Student: The target is beta-lactamase: MFKEGSPIAYDAPAELKKWPSLKGERQKDRGPPYMVYNGTLADCVRELMGKPIKGISLYDIMTKPQAAFDQTVLSPGDAAEIAMRKDFPKA

The starting nanobody, numbered sequentially, is: QLQLVESGGGLVQAGGSMRLSCAASGSISSDIMGWHRQAPGKQRELVAAIFVGRTYYDDSVKGRFTISRDNTKNTVYLQMNSLKVEDTAVYYCAREHFSNGTVTTYWGQGTQVTVSS

In silico complex, binder last:
């Protein structure tokens, strides 16, 4: 849910976290998600979008709110939308 | 309430082809869409998945099955070629939808595919 006209701060700090799972499903009762990668928001988006499709729904990106969005948790769907933006920094 | 409607199953002779369709009730462009199958007495297994233009296939179907989607029709397809008796199963469309910081998986009712020798 990205605000129109607001640039994304791709250099903002972010963490890629993975949820504990059972049978491929998130298990919120097994504790909090744990960090598997950290860097900039752009780095975390690239890292997430490079994960195998099998199990990709177990990941979220944690970041701070910015002008373009209010949420601190970005889903794989949000990461896909960010990765498809024209201004997304290519590696 | 997101709904998934599978169609296209039926009886086919070994070596034949069949296409399954799964129509979704909303935009699938940012969702993980997949096909699973369950043979009698076996666990449901992932066959193919598509996410943003990346695809996954189980080793047992690589080179024979192709997953695709049409975002303008919110529909996902499974093209099945060179069918084997071992492909006989109920095929289920699955949708992993991301909303409000959560992941919800939706399942179709299933469509039977029967491959005769």
């Amino acid at each position: 849910m990205f605000k129109e006209g607001s640039p994304i701060a791709y250099d903002a700090p972010a963490e890629l976290k993975k949820w504990p799972s059972l049978k491929g499903e998130r298990q919120k009762d097994r504790g909090p998600p744990y960090m598997v990668y950290n860097g900039t928001l752009a780095d975390c988006v690239r890292e997430l979008m490079g994960k195998p499709i099998k199990g990709i729904s177990l990941y979220d990106i944690m970041t701070k709110p910015q002008a373009a969005f209010d949420q601190t948790v970005l889903s794989p769907g949000d990461a896909a939308e960010i990765a498809m933006r024209k201004d997304f920094p290519k590696a | 309430q997101l709904q998934l409607v599978e169609s296209g199953g039926g009886l086919v002779q070994a070596g034949g082809s069949m296409r399954l369709s799964c129509a979704a009730s909303g935009s699938i462009s940012s969702d993980i869409m997949g096909w699973h199958r369950q043979a009698p007495g076996k666990q449901r297994e992932l066959v193919a998945a598509i996410f943003v233009g990346r695809t996954y296939y189980d080793d047992s179907v690589k080179g024979r099955f192709t997953i695709s989607r049409d975002n303008t029709k919110n529909t996902v397809y499974l093209q099945m070629n060179s069918l084997k008796v071992e492909d006989t199963a109920v095929y289920y469309c699955a949708r992993e939808h991301f909303s409000n910081g959560t992941v919800t998986t939706y399942w179709g009712q299933g469509t039977q595919v029967t491959v005769s020798s």

All structures and binding effects here are computed predictions, with no experimental test behind them.

The first round is p.Ile32Val/p.Val52Ile. Binder Ile32 touches target Ile56, and binder Val52 meets target Ala80 and Met84. What happens?

Tutor: The rank is about the same, so the starting design stays. Val32 only grazes target Ile56, while Ile52 keeps target Ala80. Both swaps preserve hydrophobic character, which may explain the tolerance.

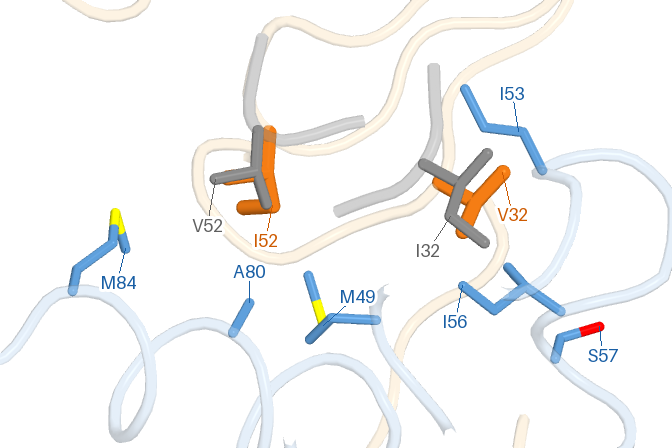
p.Ile32Val/p.Val52Ile, with old side chains gray, new ones orange, and target residues, including Ile56, Ala80 and Met84, blue. Only one of the repeated predictions is pictured each time, with dashes for its possible hydrogen bonds; the discussion ignores those that don't recur across predictions.

Student: What about p.Tyr56Glu, in CDR2, where the tyrosine rests against target Ile53?

Tutor: Predicted affinity is higher, and the mutation carries forward. Glu56 touches target Pro52 and Ile53 and hydrogen-bonds to the latter's backbone. Its carboxylate probably helps anchor that loop.

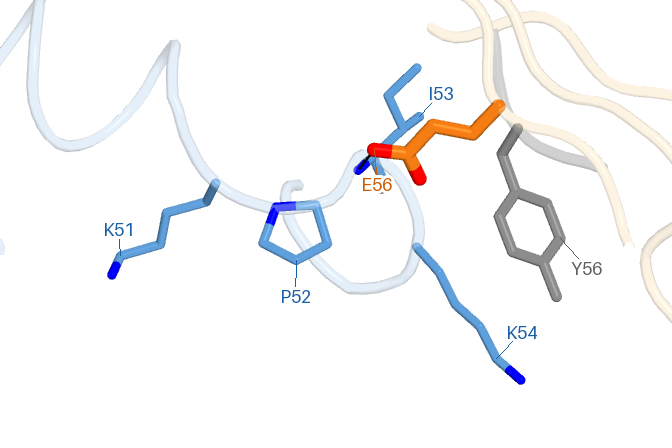
p.Tyr56Glu beside target Pro52 and Ile53.

Student: Next is p.Val52Gly/p.Asn100Asp. Val52 now contacts target Met49, Ala80 and Met84; binder Asn100 has no steady partner.

Tutor: This ranks better and becomes the best design so far. Gly52 only brushes target Met49, and Asp100 finds no lasting contact. The contacts don't explain the gain, and neither mutation can be credited separately.

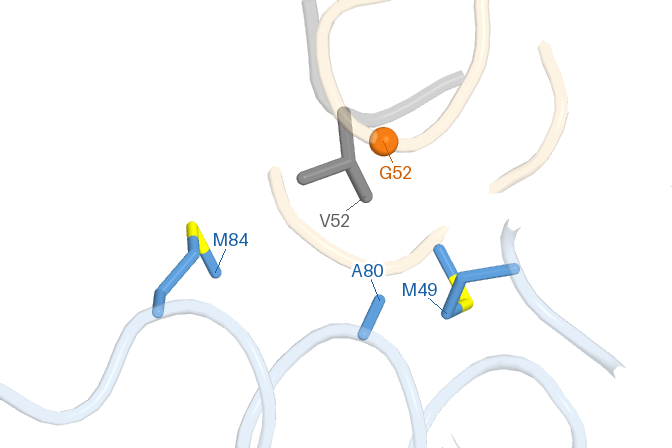
p.Val52Gly near target Met49, Ala80 and Met84.

Student: And p.Phe51Ile? That CDR2 ring sits among target Met49, Ile53, Ile56, Pro76 and Ala80.

Tutor: It is predicted to be tolerated, with little change, so Phe51 stays. Isoleucine gives up target Met49 and Ile56, keeps the others and adds Gly77. A branched hydrophobic residue apparently suffices here.

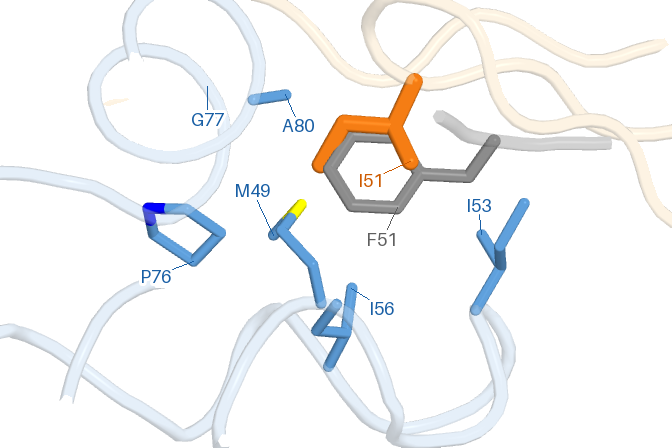
p.Phe51Ile among target Ile53, Pro76 and Ala80.

Student: How does p.Ser30Thr/p.Phe51Ser fare? It replaces the same ring, plus a CDR1 serine touching target Gly77.

Tutor: It ranks lower and is dropped. Thr30 adds target Glu81, but Ser51 retains only target Ile53. Serine is probably too small and polar for this hydrophobic patch, though the two mutations aren't separated.

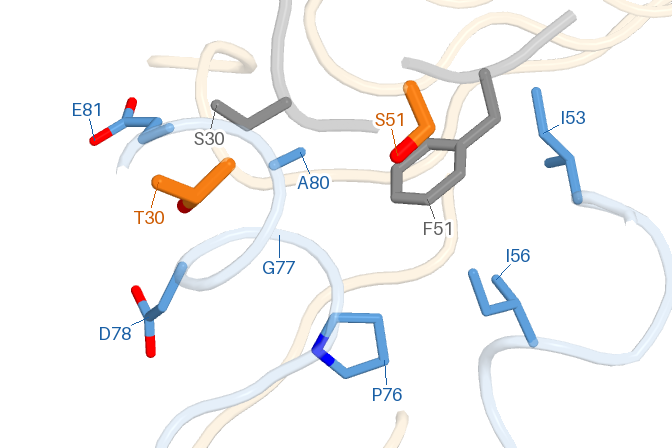
p.Ser30Thr/p.Phe51Ser with target Ile53, Gly77 and Glu81.

Student: Then comes p.Ile32Gln/p.Phe98His. Ile32 contacts target Ile56 and Ser57, while Phe98, in CDR3, covers target Ser57, Ser75, Pro76 and Gly77.

Tutor: A large predicted loss rules it out. Gln32 shifts to target Ile53, and His98 loses target Gly77. Making both side chains more polar likely weakens hydrophobic packing.

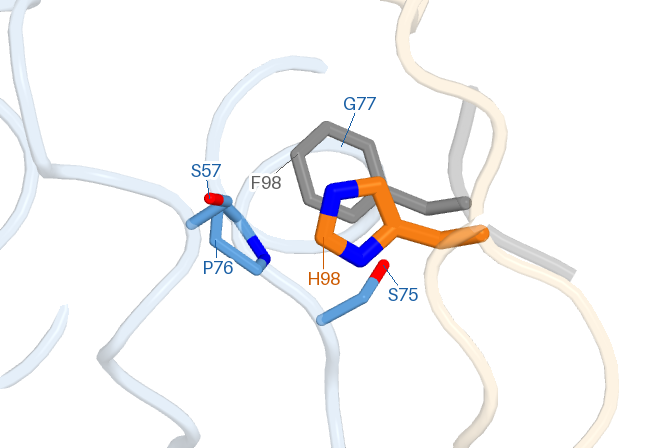
p.Phe98His against target Ser57, Ser75, Pro76 and Gly77.

Student: What of p.Ser29Leu/p.His97Tyr? Neither original residue touches the target consistently.

Tutor: Predicted affinity is essentially unchanged, and neither is kept. Leu29 reaches target Met84, while Tyr97 remains without a steady partner. That extra contact seems to add little.

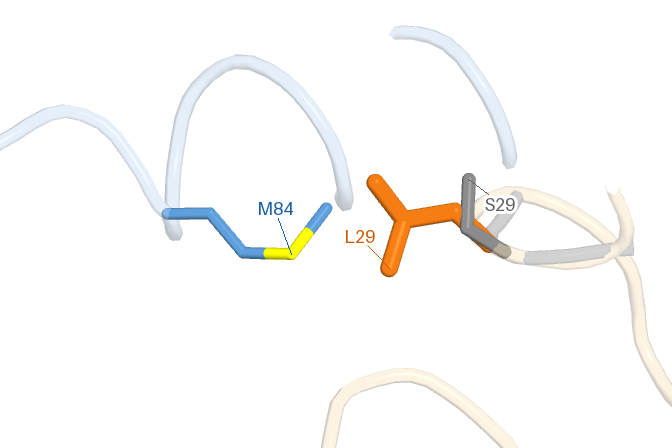
p.Ser29Leu near target Met84.

Student: In p.Arg54Asn/p.Glu56Leu, the arginine hydrogen-bonds to the backbone of target Met49 and Lys51, and the glutamate to that of Ile53. What is the result?

Tutor: It ranks worse, so both originals stay. The replacements still touch target Ile53, but of those bonds only the one to Met49 survives. Asparagine is shorter and leucine's side chain cannot hydrogen-bond, which plausibly loosens the modeled hold on this loop.

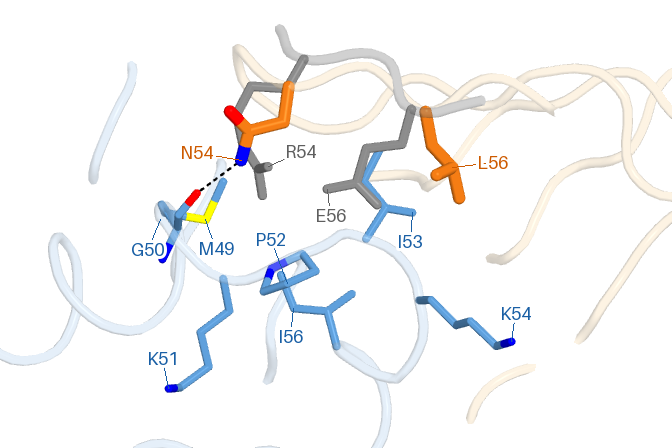
p.Arg54Asn/p.Glu56Leu along target Met49, Lys51 and Ile53.

Student: And p.Ile50Leu/p.Glu96Gln? Ile50 grazes target Ile53, and Glu96 hydrogen-bonds to target Ser57.

Tutor: The pair ranks about level and isn't adopted. Both interactions persist, suggesting that binder position 96 can make its bond without a charge.

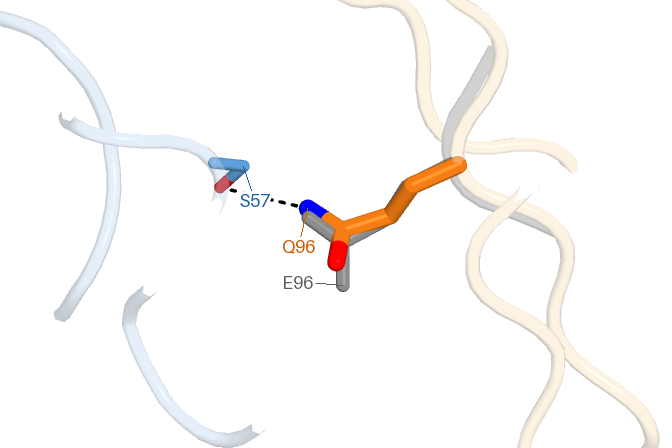
p.Glu96Gln beside target Ser57.

Student: Next, p.Glu56Asp/p.Phe98Met changes the glutamate on target Pro52 and Ile53, and the ring over target Ser57 and Ser75 through Gly77.

Tutor: Predicted affinity is far lower, and the pair is discarded. Asp56 keeps the backbone bond but loses target Pro52; Met98 loses target Ser75 and Gly77. Shorter reach, the missing flat ring, or both could be responsible.

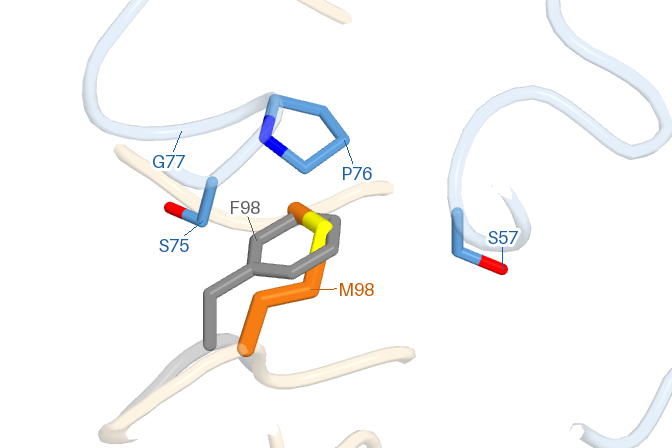
p.Phe98Met with target Ser57, Ser75, Pro76 and Gly77.

Student: What about p.Gly52Lys/p.Glu96Asp? The glycine hardly reaches target Met49, and the glutamate bonds to target Ser57.

Tutor: That ranks far worse and is set aside. Lys52 touches target Ala80, and Asp96 keeps the bond, but binder Ser30 and Ile32 lose target Gly77 and Ser57, respectively. Accommodating a long, charged residue or a shorter acid may displace CDR1.

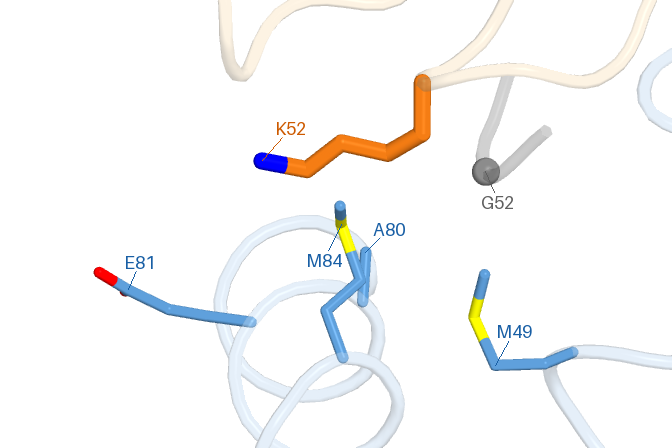
p.Gly52Lys near target Met49 and Ala80.

Student: How about p.Ser30Phe/p.Thr102Asp? Ser30 touches target Gly77, and Thr102, in CDR3, skims target Lys28.

Tutor: This is a predicted gain, giving a new best design so far. Phe30 lies along a target helix, on Gly77, Ala80, Glu81 and Met84, while Asp102 forms a salt bridge with target Lys28. Broader packing and charge pairing may both contribute.

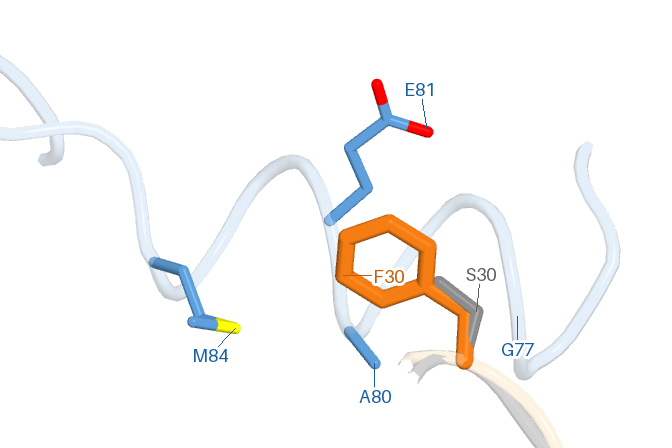
p.Ser30Phe beside target Gly77, Ala80, Glu81 and Met84.

Student: The next round is p.Ala49Arg/p.Phe51Ile. Ala49 touches target Ile53, and Phe51 occupies the hydrophobic patch that includes it.

Tutor: It is predicted to be very damaging and isn't kept. Arg49 bonds to target Ile53's backbone, but Ile51 loses target Met49 and Ile56, and binder Ile32 loses target Ile56 and Ser57. Since p.Phe51Ile alone is tolerated in an earlier background, the bulky arginine is the likelier cause.

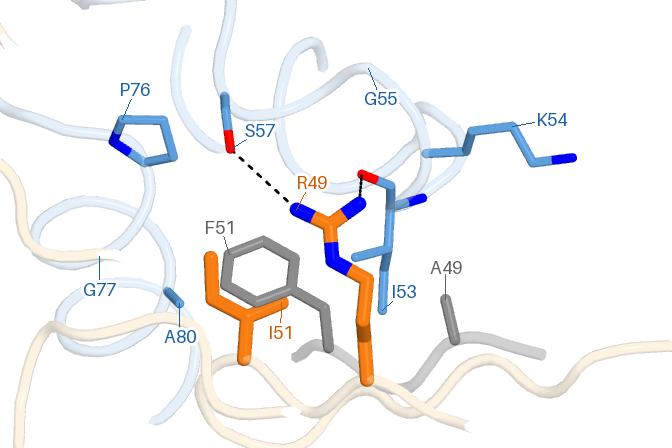
p.Ala49Arg/p.Phe51Ile around target Ile53, Pro76 and Ala80.

Student: And p.Phe30Asn/p.Ile32Asn? The ring lies on the target helix, and the isoleucine on target Ile56 and Ser57.

Tutor: It ranks far lower and is rejected. The binder can't be placed reliably, so its new contacts are unknown. Losing two hydrophobic side chains from CDR1 is a plausible cause.

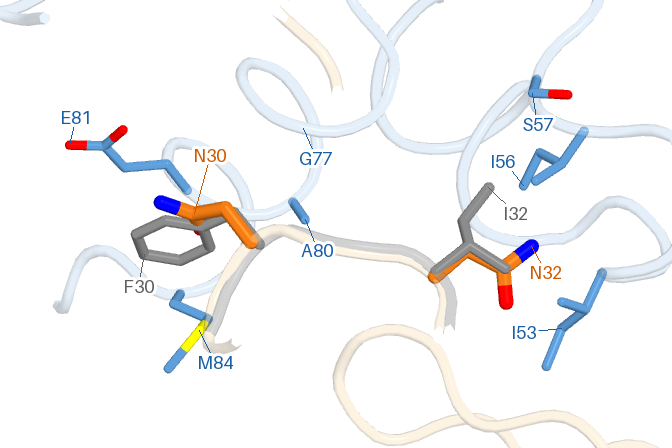
p.Phe30Asn/p.Ile32Asn laid onto the earlier design's pose, near target Ile56, Gly77 and Met84.

Student: What does p.Ala49Leu/p.Phe98Asn do? The alanine meets target Ile53, and the ring spans target Ser57 and Ser75 through Gly77.

Tutor: Predicted affinity is lower, so neither carries forward. Leu49 adds target Lys54; Asn98 bonds to target Ser57's backbone but otherwise keeps only Pro76. The new bond may not repay the lost ring, though leucine could also contribute.

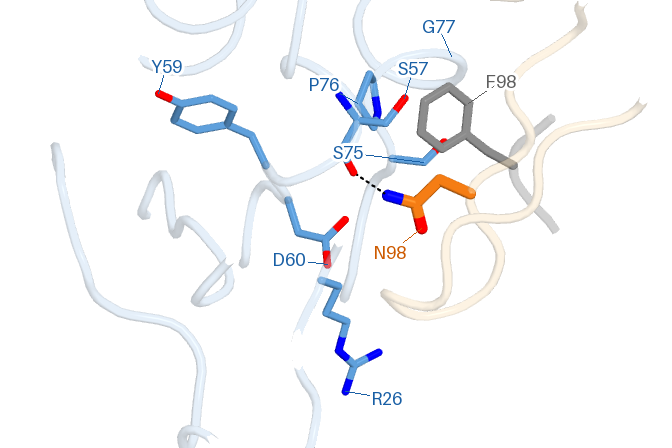
p.Phe98Asn near target Ser57 and Pro76.

Student: And p.Thr55Ile, where the threonine lightly brushes target Ile53?

Tutor: The rank hardly moves, and Thr55 stays. Isoleucine makes the same marginal contact, so this side chain probably matters little.

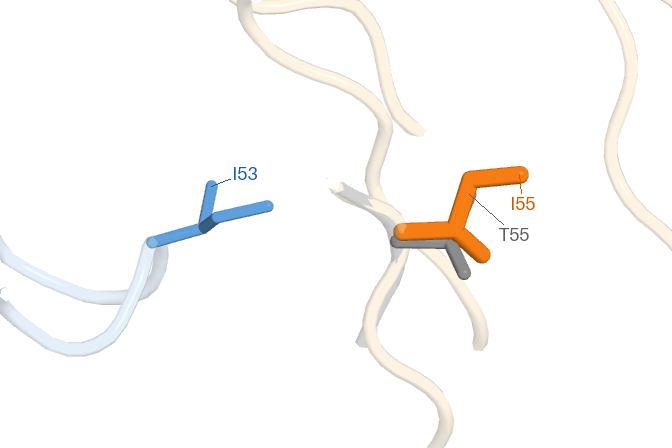
p.Thr55Ile beside target Ile53.

Student: Which design is best overall?

Tutor: The one carrying p.Ser30Phe/p.Val52Gly/p.Tyr56Glu/p.Asn100Asp/p.Thr102Asp. It ranks far higher than the start, and its interface is confidently predicted. Its sequence is: QLQLVESGGGLVQAGGSMRLSCAASGSISFDIMGWHRQAPGKQRELVAAIFGGRTEYDDSVKGRFTISRDNTKNTVYLQMNSLKVEDTAVYYCAREHFSDGDVTTYWGQGTQVTVSS

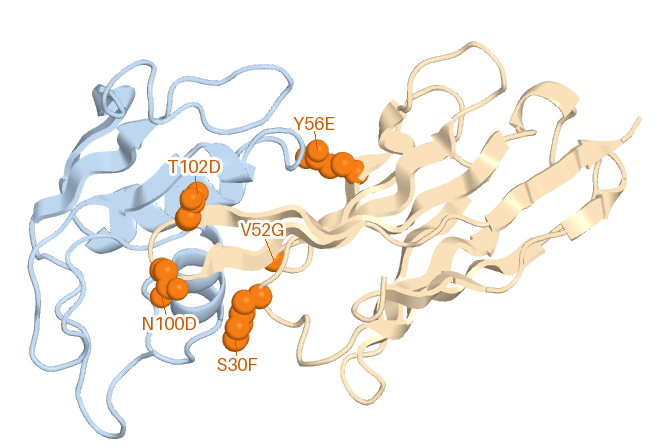
The final complex, with the target pale blue, the binder pale orange, and side chains that differ from the start as orange spheres.

Student: So what does this target want from a binder?

Tutor: The predictions favor hydrophobic side chains at binder positions 30, 32, 51 and 98, covering target Ile53, Ile56, Ser57 and the helix from Pro76 to Met84. Phenylalanine looks preferred at 30 and 98, while 32 can tolerate valine and 51 isoleucine.

Around that core, they favor polar groups with enough reach: binder Arg54 and Glu56 for the target backbone from Met49 to Ile53, glutamate or glutamine at 96 for target Ser57, and possibly Asp102 for target Lys28.

They disfavor polar replacements in the core, bulk at binder position 49, lysine at 52, and shortened side chains at 54, 56 and 96. Those warnings all come from paired mutations, so the blame on any single position remains an inference.